Antibody variants against a DUF4325 domain-containing protein

The target is a DUF4325 domain-containing protein from Hyphomicrobiales.

Target sequence: MVINLIDILPGAYTGEQGQVVYDMLSGHLKGGRNVTISFAGIDIATSAFVNAAFVPLLQIMALEEIKTNLKIVNSTKQINDMIKMRLTREAAREAA

Starting antibody Fv, with heavy (HC) and light (LC) chains each numbered sequentially: VH: QVQLVQSGAEVKKPGSSVKVSCKASGYSFGSYVMHWVRQAPGQGLEWMGIISAAFDSAYYNQRFKGRVTITADESTSTAYMELSSLRSEDTAVYYCARLISLRSNDDYWGQGTLVTVSS VL: DIVMTQTPLSLSVTPGQPASISCRSSQSLLNSKGNNLLHWYLQKPGQSPQLLIYKASNRASGVPDRFSGSGSGTDFTLKISRVEAEDVGVYYCMQNFDIPFTFGQGTKLEIK

Modelled complex:
């Protein structure tokens, strides 16, 4: 399954936008299906967006499962680094 | 059975570097972060940083100010900690550990690696 | 950084007597789920640290019930109801509420 973010969101700026992405992702990933997220047309993602879209996956999946089942494509280095950093940091702490 | 087995003790001169290895077994290496913690002789525990092998993403205690590099090789289930520009105060036992986290209420520690820095 | 302050730093106990160790954090360790992200470790002589108590009050697997933890927010206590010879070592509190994770200075427990 492929989700092109610009088809459903004007950008990756807000927690509300992130929540929309999480709601789409979590159902598919819990069902054992792979999901591809395309950031084509989006150059920057904020920490608020990433915290709402991807970090909550840690409640239901291990890091290796996220890596295996969730693919990010057409993303900038800034977006990739933000996602990896937020997931790594939050996996080491009790989630708030 | 979870095991963390570290490389052997090292004696180093000031200004050099040391790289300590930590081989994990008994669990999915990429599913958990790995911590590094050190303990100078007669002193307490000091957290150095973490790595996610799944994302090859590391986060460091700023007290080490770019002298520490933490890496992982998922294919061999091995984490590494490299400390550069060694000083005598870096003499310590260095531990790798899988600590309590969101997804686990158990912790596991390596046996420790003594690094002695002497001039 | 969150500062973890233990008292006492050293404790000498006759076998069979109780022991109590205090840990205070520079800010609350209570998260939004109601969990206190404070953990207790024991390092026996010549060994790696081992988890005793997690989330302030839960005993880790294999830990005898003579060990108990209590407290919330910034003030936490580890109690040993009857100290045994095998309890000798250094006790640390540790927080994983915020990076960098930090340990208390340690409390050395000795047998009198």

All structures and binding outcomes here are computed predictions, not measurements.

Q: LC Leu37, in CDR-L1, rests against target Glu94. What does LC Leu37Asn do?

A: Computed binding holds steady, and the starting design remains the parent. Asparagine only grazes target Glu94 and Ala95, which suggests that the leucine's packing on this loop contributes little.

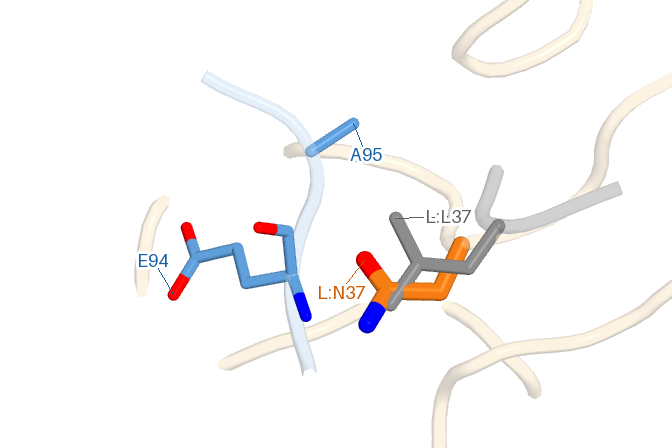
LC Leu37Asn near target Glu94 and Ala95, with the old side chain gray, the new one orange and target residues blue. Here and below, any dashes link polar atoms that lie close in one sampled model; the text goes by what most predictions agree on, which may be fewer bonds.

Q: HC Ser57, in CDR-H2, lies against Lys84 and Thr88 on a target helix and hydrogen bonds to the latter. How does HC Ser57His fare?

A: The variant ranks level with the parent and is set aside. Histidine adds packing against target Met85 but gives up the hydrogen bond, possibly an even trade.

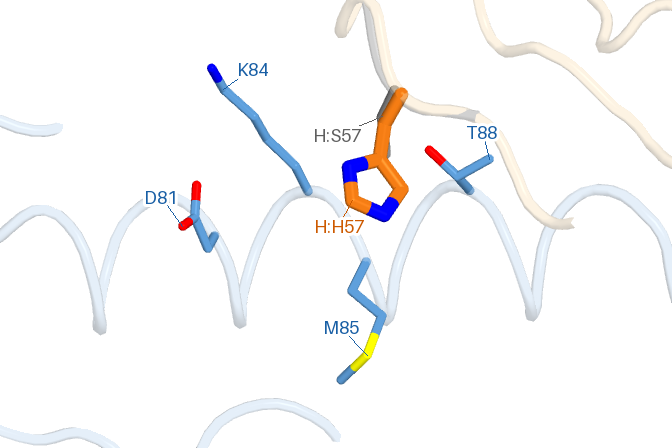
HC Ser57His with target Asp81, Lys84, Met85 and Thr88.

Q: What if that serine, with its bond to target Thr88, is replaced through HC Ser57Thr?

A: Predicted affinity rises, and this variant becomes the parent. Threonine loses the hydrogen bond and packs against target Lys84, Met85 and Thr88, while HC Leu102 gains a backbone hydrogen bond with target Arg93. Histidine reaches the same helix residues, so those contacts alone do not explain the gain. Threonine's compact, branched shape may simply fit better.

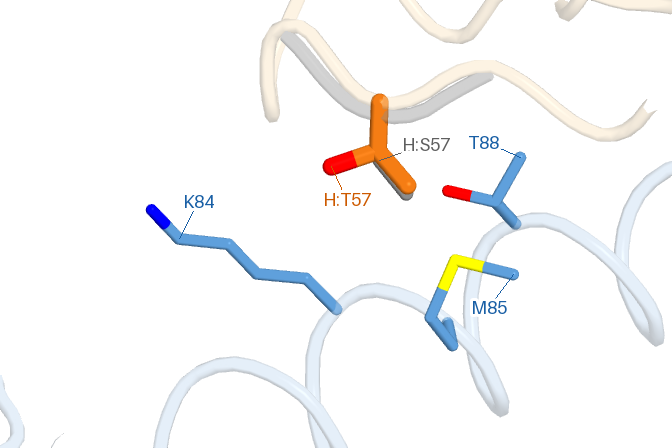
HC Ser57Thr with target Lys84, Met85 and Thr88.

Q: In this parent, LC Lys33 of CDR-L1 touches target Ala96. Does LC Lys33Arg matter?

A: The ranking hardly moves, so lysine stays. Arginine forms a salt bridge with target Glu94, but the cost of drawing both charges away from water may cancel the benefit.

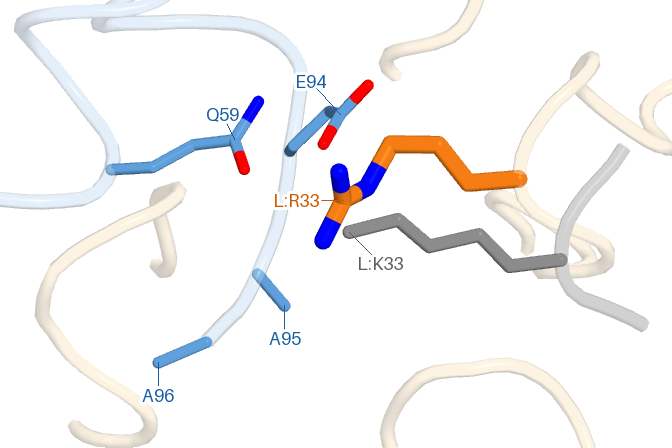
LC Lys33Arg with target Gln59, Glu94, Ala95 and Ala96.

Q: LC Leu37 still sits against the acidic target Glu94. What comes of placing a positive charge there with LC Leu37Lys?

A: Predicted affinity is essentially unchanged, and the parent stands. Lysine merely brushes target Arg93, Glu94 and Ala95, and HC Leu102 loses its backbone bond with target Arg93. No salt bridge forms, so a nearby opposite charge is apparently not enough.

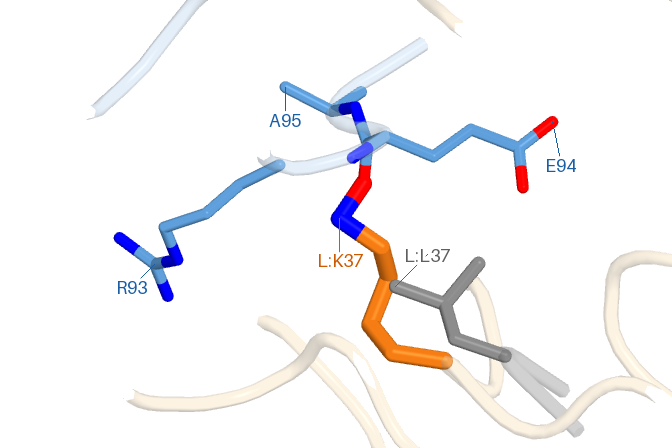
LC Leu37Lys with target Arg93, Glu94 and Ala95.

Q: HC Ser101, in CDR-H3, makes only faint contact with the target from Ala91 to Glu94. What happens with HC Ser101Trp?

A: Computed binding goes down, and the mutation is dropped. Despite its size, tryptophan just skims target Ala92. HC Leu102 loses its packing against target Leu58 and Gln59, as does HC Ala54 against target Lys67. The large ring probably lacks room and shifts the antibody on the target.

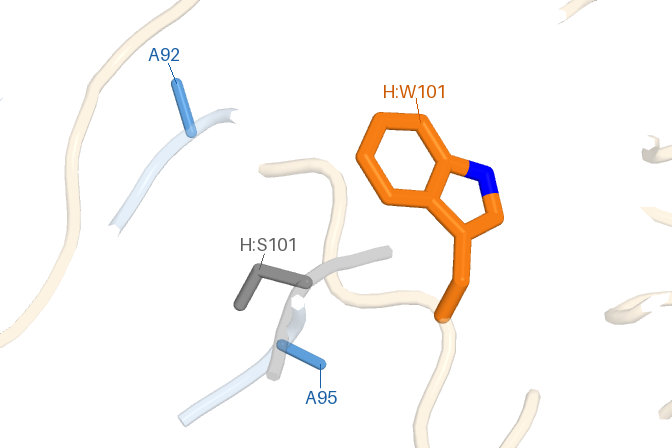
HC Ser101Trp with target Ala92 and Ala95, the old binder overlaid on the new pose.

Q: How does HC Ser101Asn do at the same lightly engaged serine?

A: It ranks alongside the parent, which is kept. Asparagine grazes target Ala91 and Ala92. Elsewhere, LC Lys33 gains a hydrogen bond to target Gln59 and a salt bridge with target Glu94, while HC Leu102 stops packing against target Gln59. This position seems to accept a modest polar side chain more readily than a bulky ring.

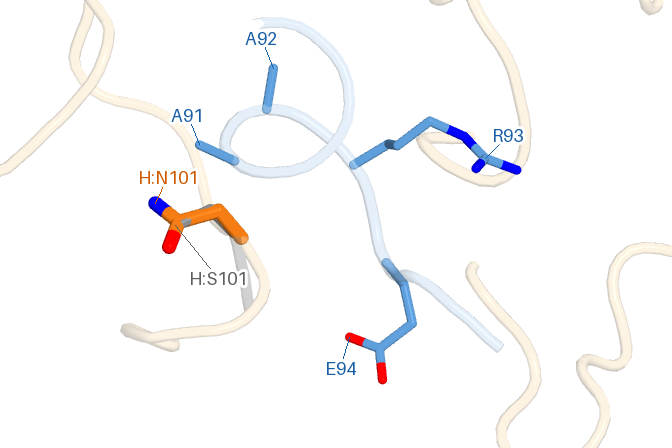
HC Ser101Asn with target Ala91, Ala92, Arg93 and Glu94.

Q: HC Thr57 packs against target Lys84, Met85 and Thr88. What is the effect of HC Thr57Asp?

A: Predicted affinity falls, so threonine stays. Aspartate keeps only a light touch on those residues. HC Tyr59 picks up target Thr88, LC Lys33 pairs with target Glu94, and the backbone bond of HC Leu102 moves from target Arg93 to Glu94. The likely problem is lost packing on the helix, with no salt bridge to target Lys84 to repay it.

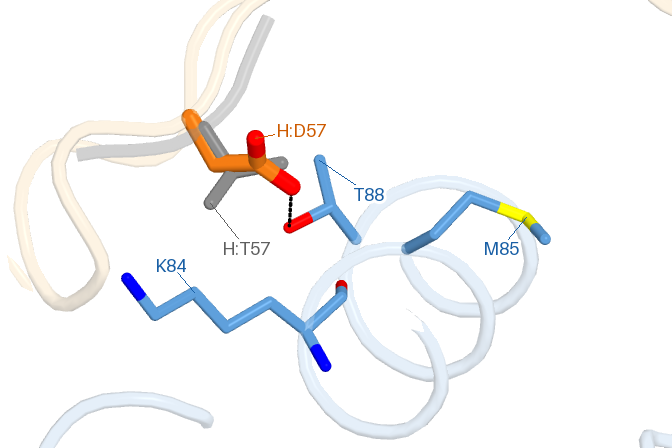
HC Thr57Asp with target Lys84, Met85 and Thr88.

Q: HC Leu102, in CDR-H3, leans on target Leu58 and Gln59 and shares a backbone hydrogen bond with target Arg93. Where does HC Leu102Val rank?

A: It ranks higher and becomes the parent. Valine packs against target Ala91 and Glu94 instead, and its backbone bonds with that of Glu94. LC Lys33 gains a salt bridge with target Glu94, and LC Lys55 and LC Asn96 bond to the target backbone at Ala95 and Arg93, respectively, though HC Ile50 loses its packing against target Ala92. The shorter side chain may let the target's terminal loop settle against the light chain.

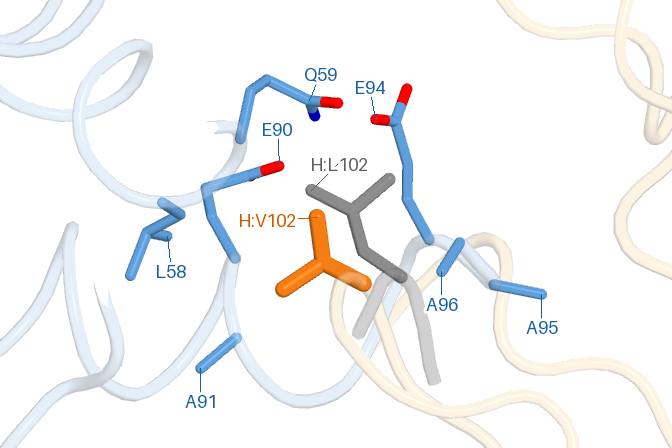
HC Leu102Val with target Leu58, Gln59, Ala91 and Glu94.

Q: LC Phe97, in CDR-L3, uses its backbone to hydrogen bond with target Arg93. Does LC Phe97Trp change anything?

A: Computed binding stays about where it is, and phenylalanine is retained. Tryptophan makes the same bond, which probably depends little on the ring. HC Tyr59 gains packing against target Thr88, while HC Asn105 lets go of target Ala96 and LC Lys55 loses its bond to target Ala95.

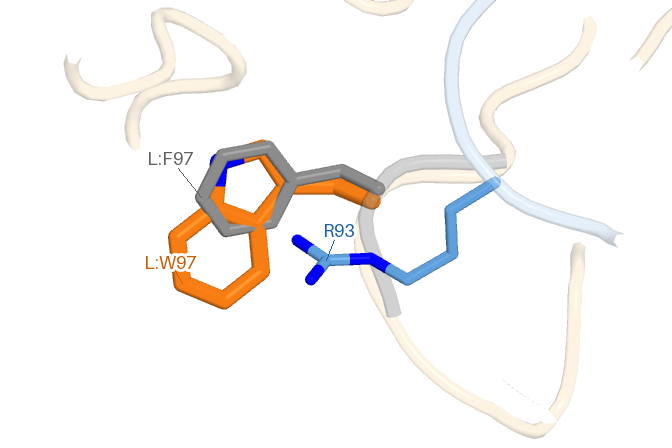
LC Phe97Trp with target Arg93.

Q: HC Tyr59, in CDR-H2, lies against target Met85 and Arg89 and bonds to the backbone of the former. HC Arg103, in CDR-H3, covers target Leu58, Met61 and Ala62, bonding to the target backbone at Leu58 and Met61. What do HC Tyr59Asp and HC Arg103Phe do together?

A: The pair leaves predicted affinity much the same and is not kept. Aspartate still packs against target Met85 and forms a salt bridge with target Arg89, and phenylalanine preserves the arginine's packing. Both lose their hydrogen bonds to the backbone, and some contacts with target Glu94, Ala95 and Ala96 also go. Gains and losses may balance, but neither mutation can be judged alone.

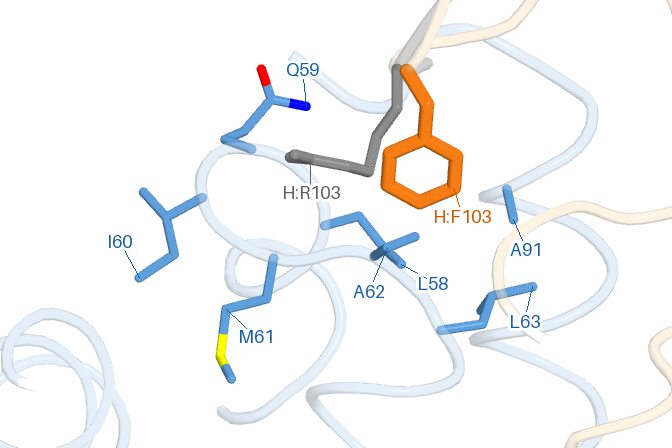
HC Arg103Phe with target Leu58, Met61, Ala62 and their neighbors.

Q: LC Leu37 contacts target Glu94, and LC Ile99, in CDR-L3, rests on target Arg89. What follows from combining LC Leu37Pro and LC Ile99Val?

A: Computed binding goes up, and both mutations pass into the parent. Proline keeps the packing against target Glu94, while valine scarcely reaches target Arg89. HC Ile50 and HC Ser101 now press on target Ala92, and HC Val102 gains a backbone bond with target Arg93. In exchange, target Glu94 loses its packing with HC Val102 and its salt bridge with LC Lys33, and HC Asn105 stops packing against target Ala96. The smaller residues may allow closer seating around target Ala92, though the credit cannot be divided between them.

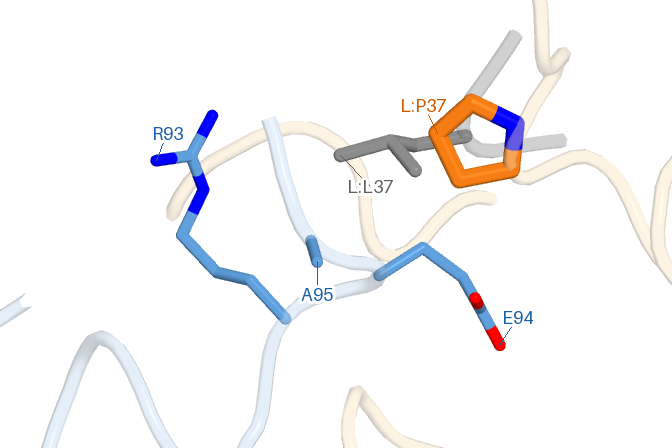
LC Leu37Pro with target Arg93, Glu94 and Ala95.

Q: HC Ser31, in CDR-H1, grazes target Ala62, Leu63 and Glu64, and HC Ala54, in CDR-H2, sits against target Leu63 and Lys67. How does HC Ser31Tyr with HC Ala54Gln compare?

A: This variant ranks far lower and is discarded. Tyrosine packs against target Ala62, Glu64 and Glu65. Glutamine lies against target Glu64 and Lys67, with a backbone bond to the lysine, but no longer packs against target Leu63. Despite further new contacts nearby, HC Phe55 loses its packing against target Ile66, and the salt bridge from framework HC Glu74 to target Lys67 breaks. Added bulk at either position, or both, plausibly disturbs the fit along this helix.

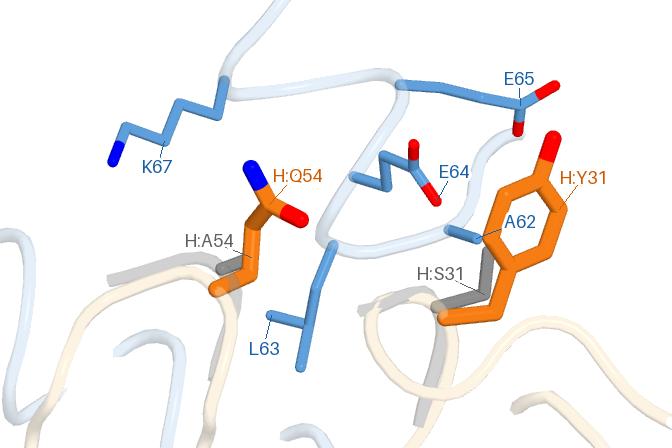
HC Ala54Gln and HC Ser31Tyr with target Ala62, Leu63, Glu64, Glu65 and Lys67.

Q: HC Val33, in CDR-H1, makes a nonpolar contact with target Ala92. What about HC Val33Gln?

A: Predicted affinity falls sharply, and valine stays. Glutamine reaches target Leu63, Ala91 and Ala92 and bonds to the target backbone at Thr88 and Ala92, while other residues gain contacts with target Glu94 and Ala95. However, HC Ile50 and HC Ser101 no longer pack against target Ala92, nor HC Val102 against target Ala91. A longer polar side chain probably crowds this snug patch at a cost its hydrogen bonds cannot cover.

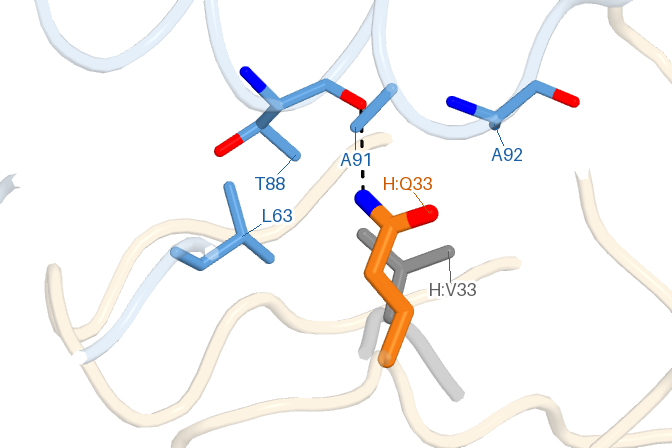
HC Val33Gln with target Leu63, Thr88, Ala91 and Ala92.

Q: LC Lys33 touches target Ala96 in the current parent too. How does LC Lys33Arg behave in this setting?

A: There is no appreciable change in rank, and the parent is kept. Arginine rests on target Ala96 just as lysine does, suggesting that either long, positive side chain serves.

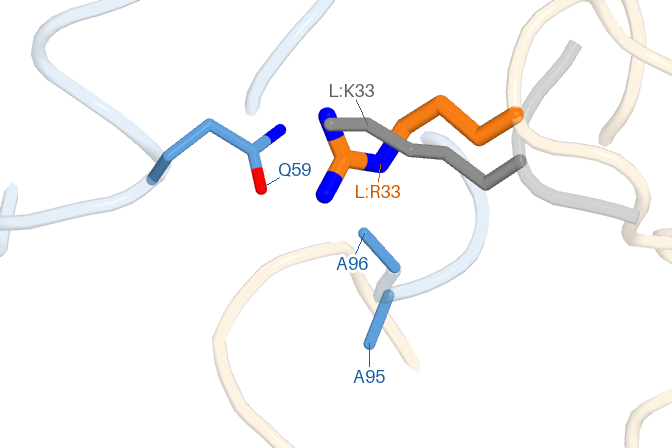
LC Lys33Arg with target Gln59, Ala95 and Ala96.

The best design overall carries HC Ser57Thr, HC Leu102Val, LC Leu37Pro and LC Ile99Val, and it ranks far higher than the start in computed binding, with a confidently modeled interface.

Final sequence: VH: QVQLVQSGAEVKKPGSSVKVSCKASGYSFGSYVMHWVRQAPGQGLEWMGIISAAFDTAYYNQRFKGRVTITADESTSTAYMELSSLRSEDTAVYYCARLISVRSNDDYWGQGTLVTVSS VL: DIVMTQTPLSLSVTPGQPASISCRSSQSLLNSKGNNPLHWYLQKPGQSPQLLIYKASNRASGVPDRFSGSGSGTDFTLKISRVEAEDVGVYYCMQNFDVPFTFGQGTKLEIK

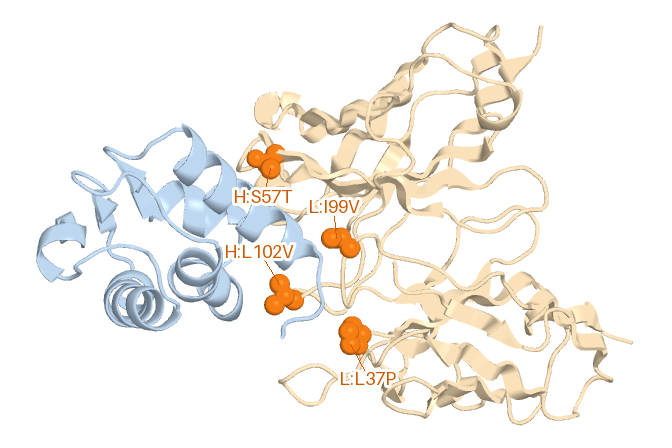
The whole final complex, with the target pale blue, the binder pale orange and the side chains that differ from the start as orange spheres.

The predictions favor a binder that fits closely along the target helix from Lys84 to Ala92 and the loop after it. That means threonine at HC 57 and compact nonpolar valines at HC 33 and HC 102, with HC Ile50 and a small HC 101 also meeting target Ala92. Proline at LC 37 and valine at LC 99 are favored as a pair. The target loop is held by backbone hydrogen bonds from HC Val102, LC Asn96 and LC Phe97, and by a salt bridge from LC Lys55 to target Glu94. Nearby, the aromatic HC Phe55 covers target Leu63, Ile66 and Leu87 beside the small HC Ala54, while HC Glu74 pairs with target Lys67.

The models disfavor aspartate at HC 57, tryptophan at HC 101 and, most strongly, glutamine at HC 33 or enlarging HC 31 and HC 54 together. New salt bridges and hydrogen bonds do not reliably raise predicted affinity here, and they appear to be a poor trade when they cost existing packing.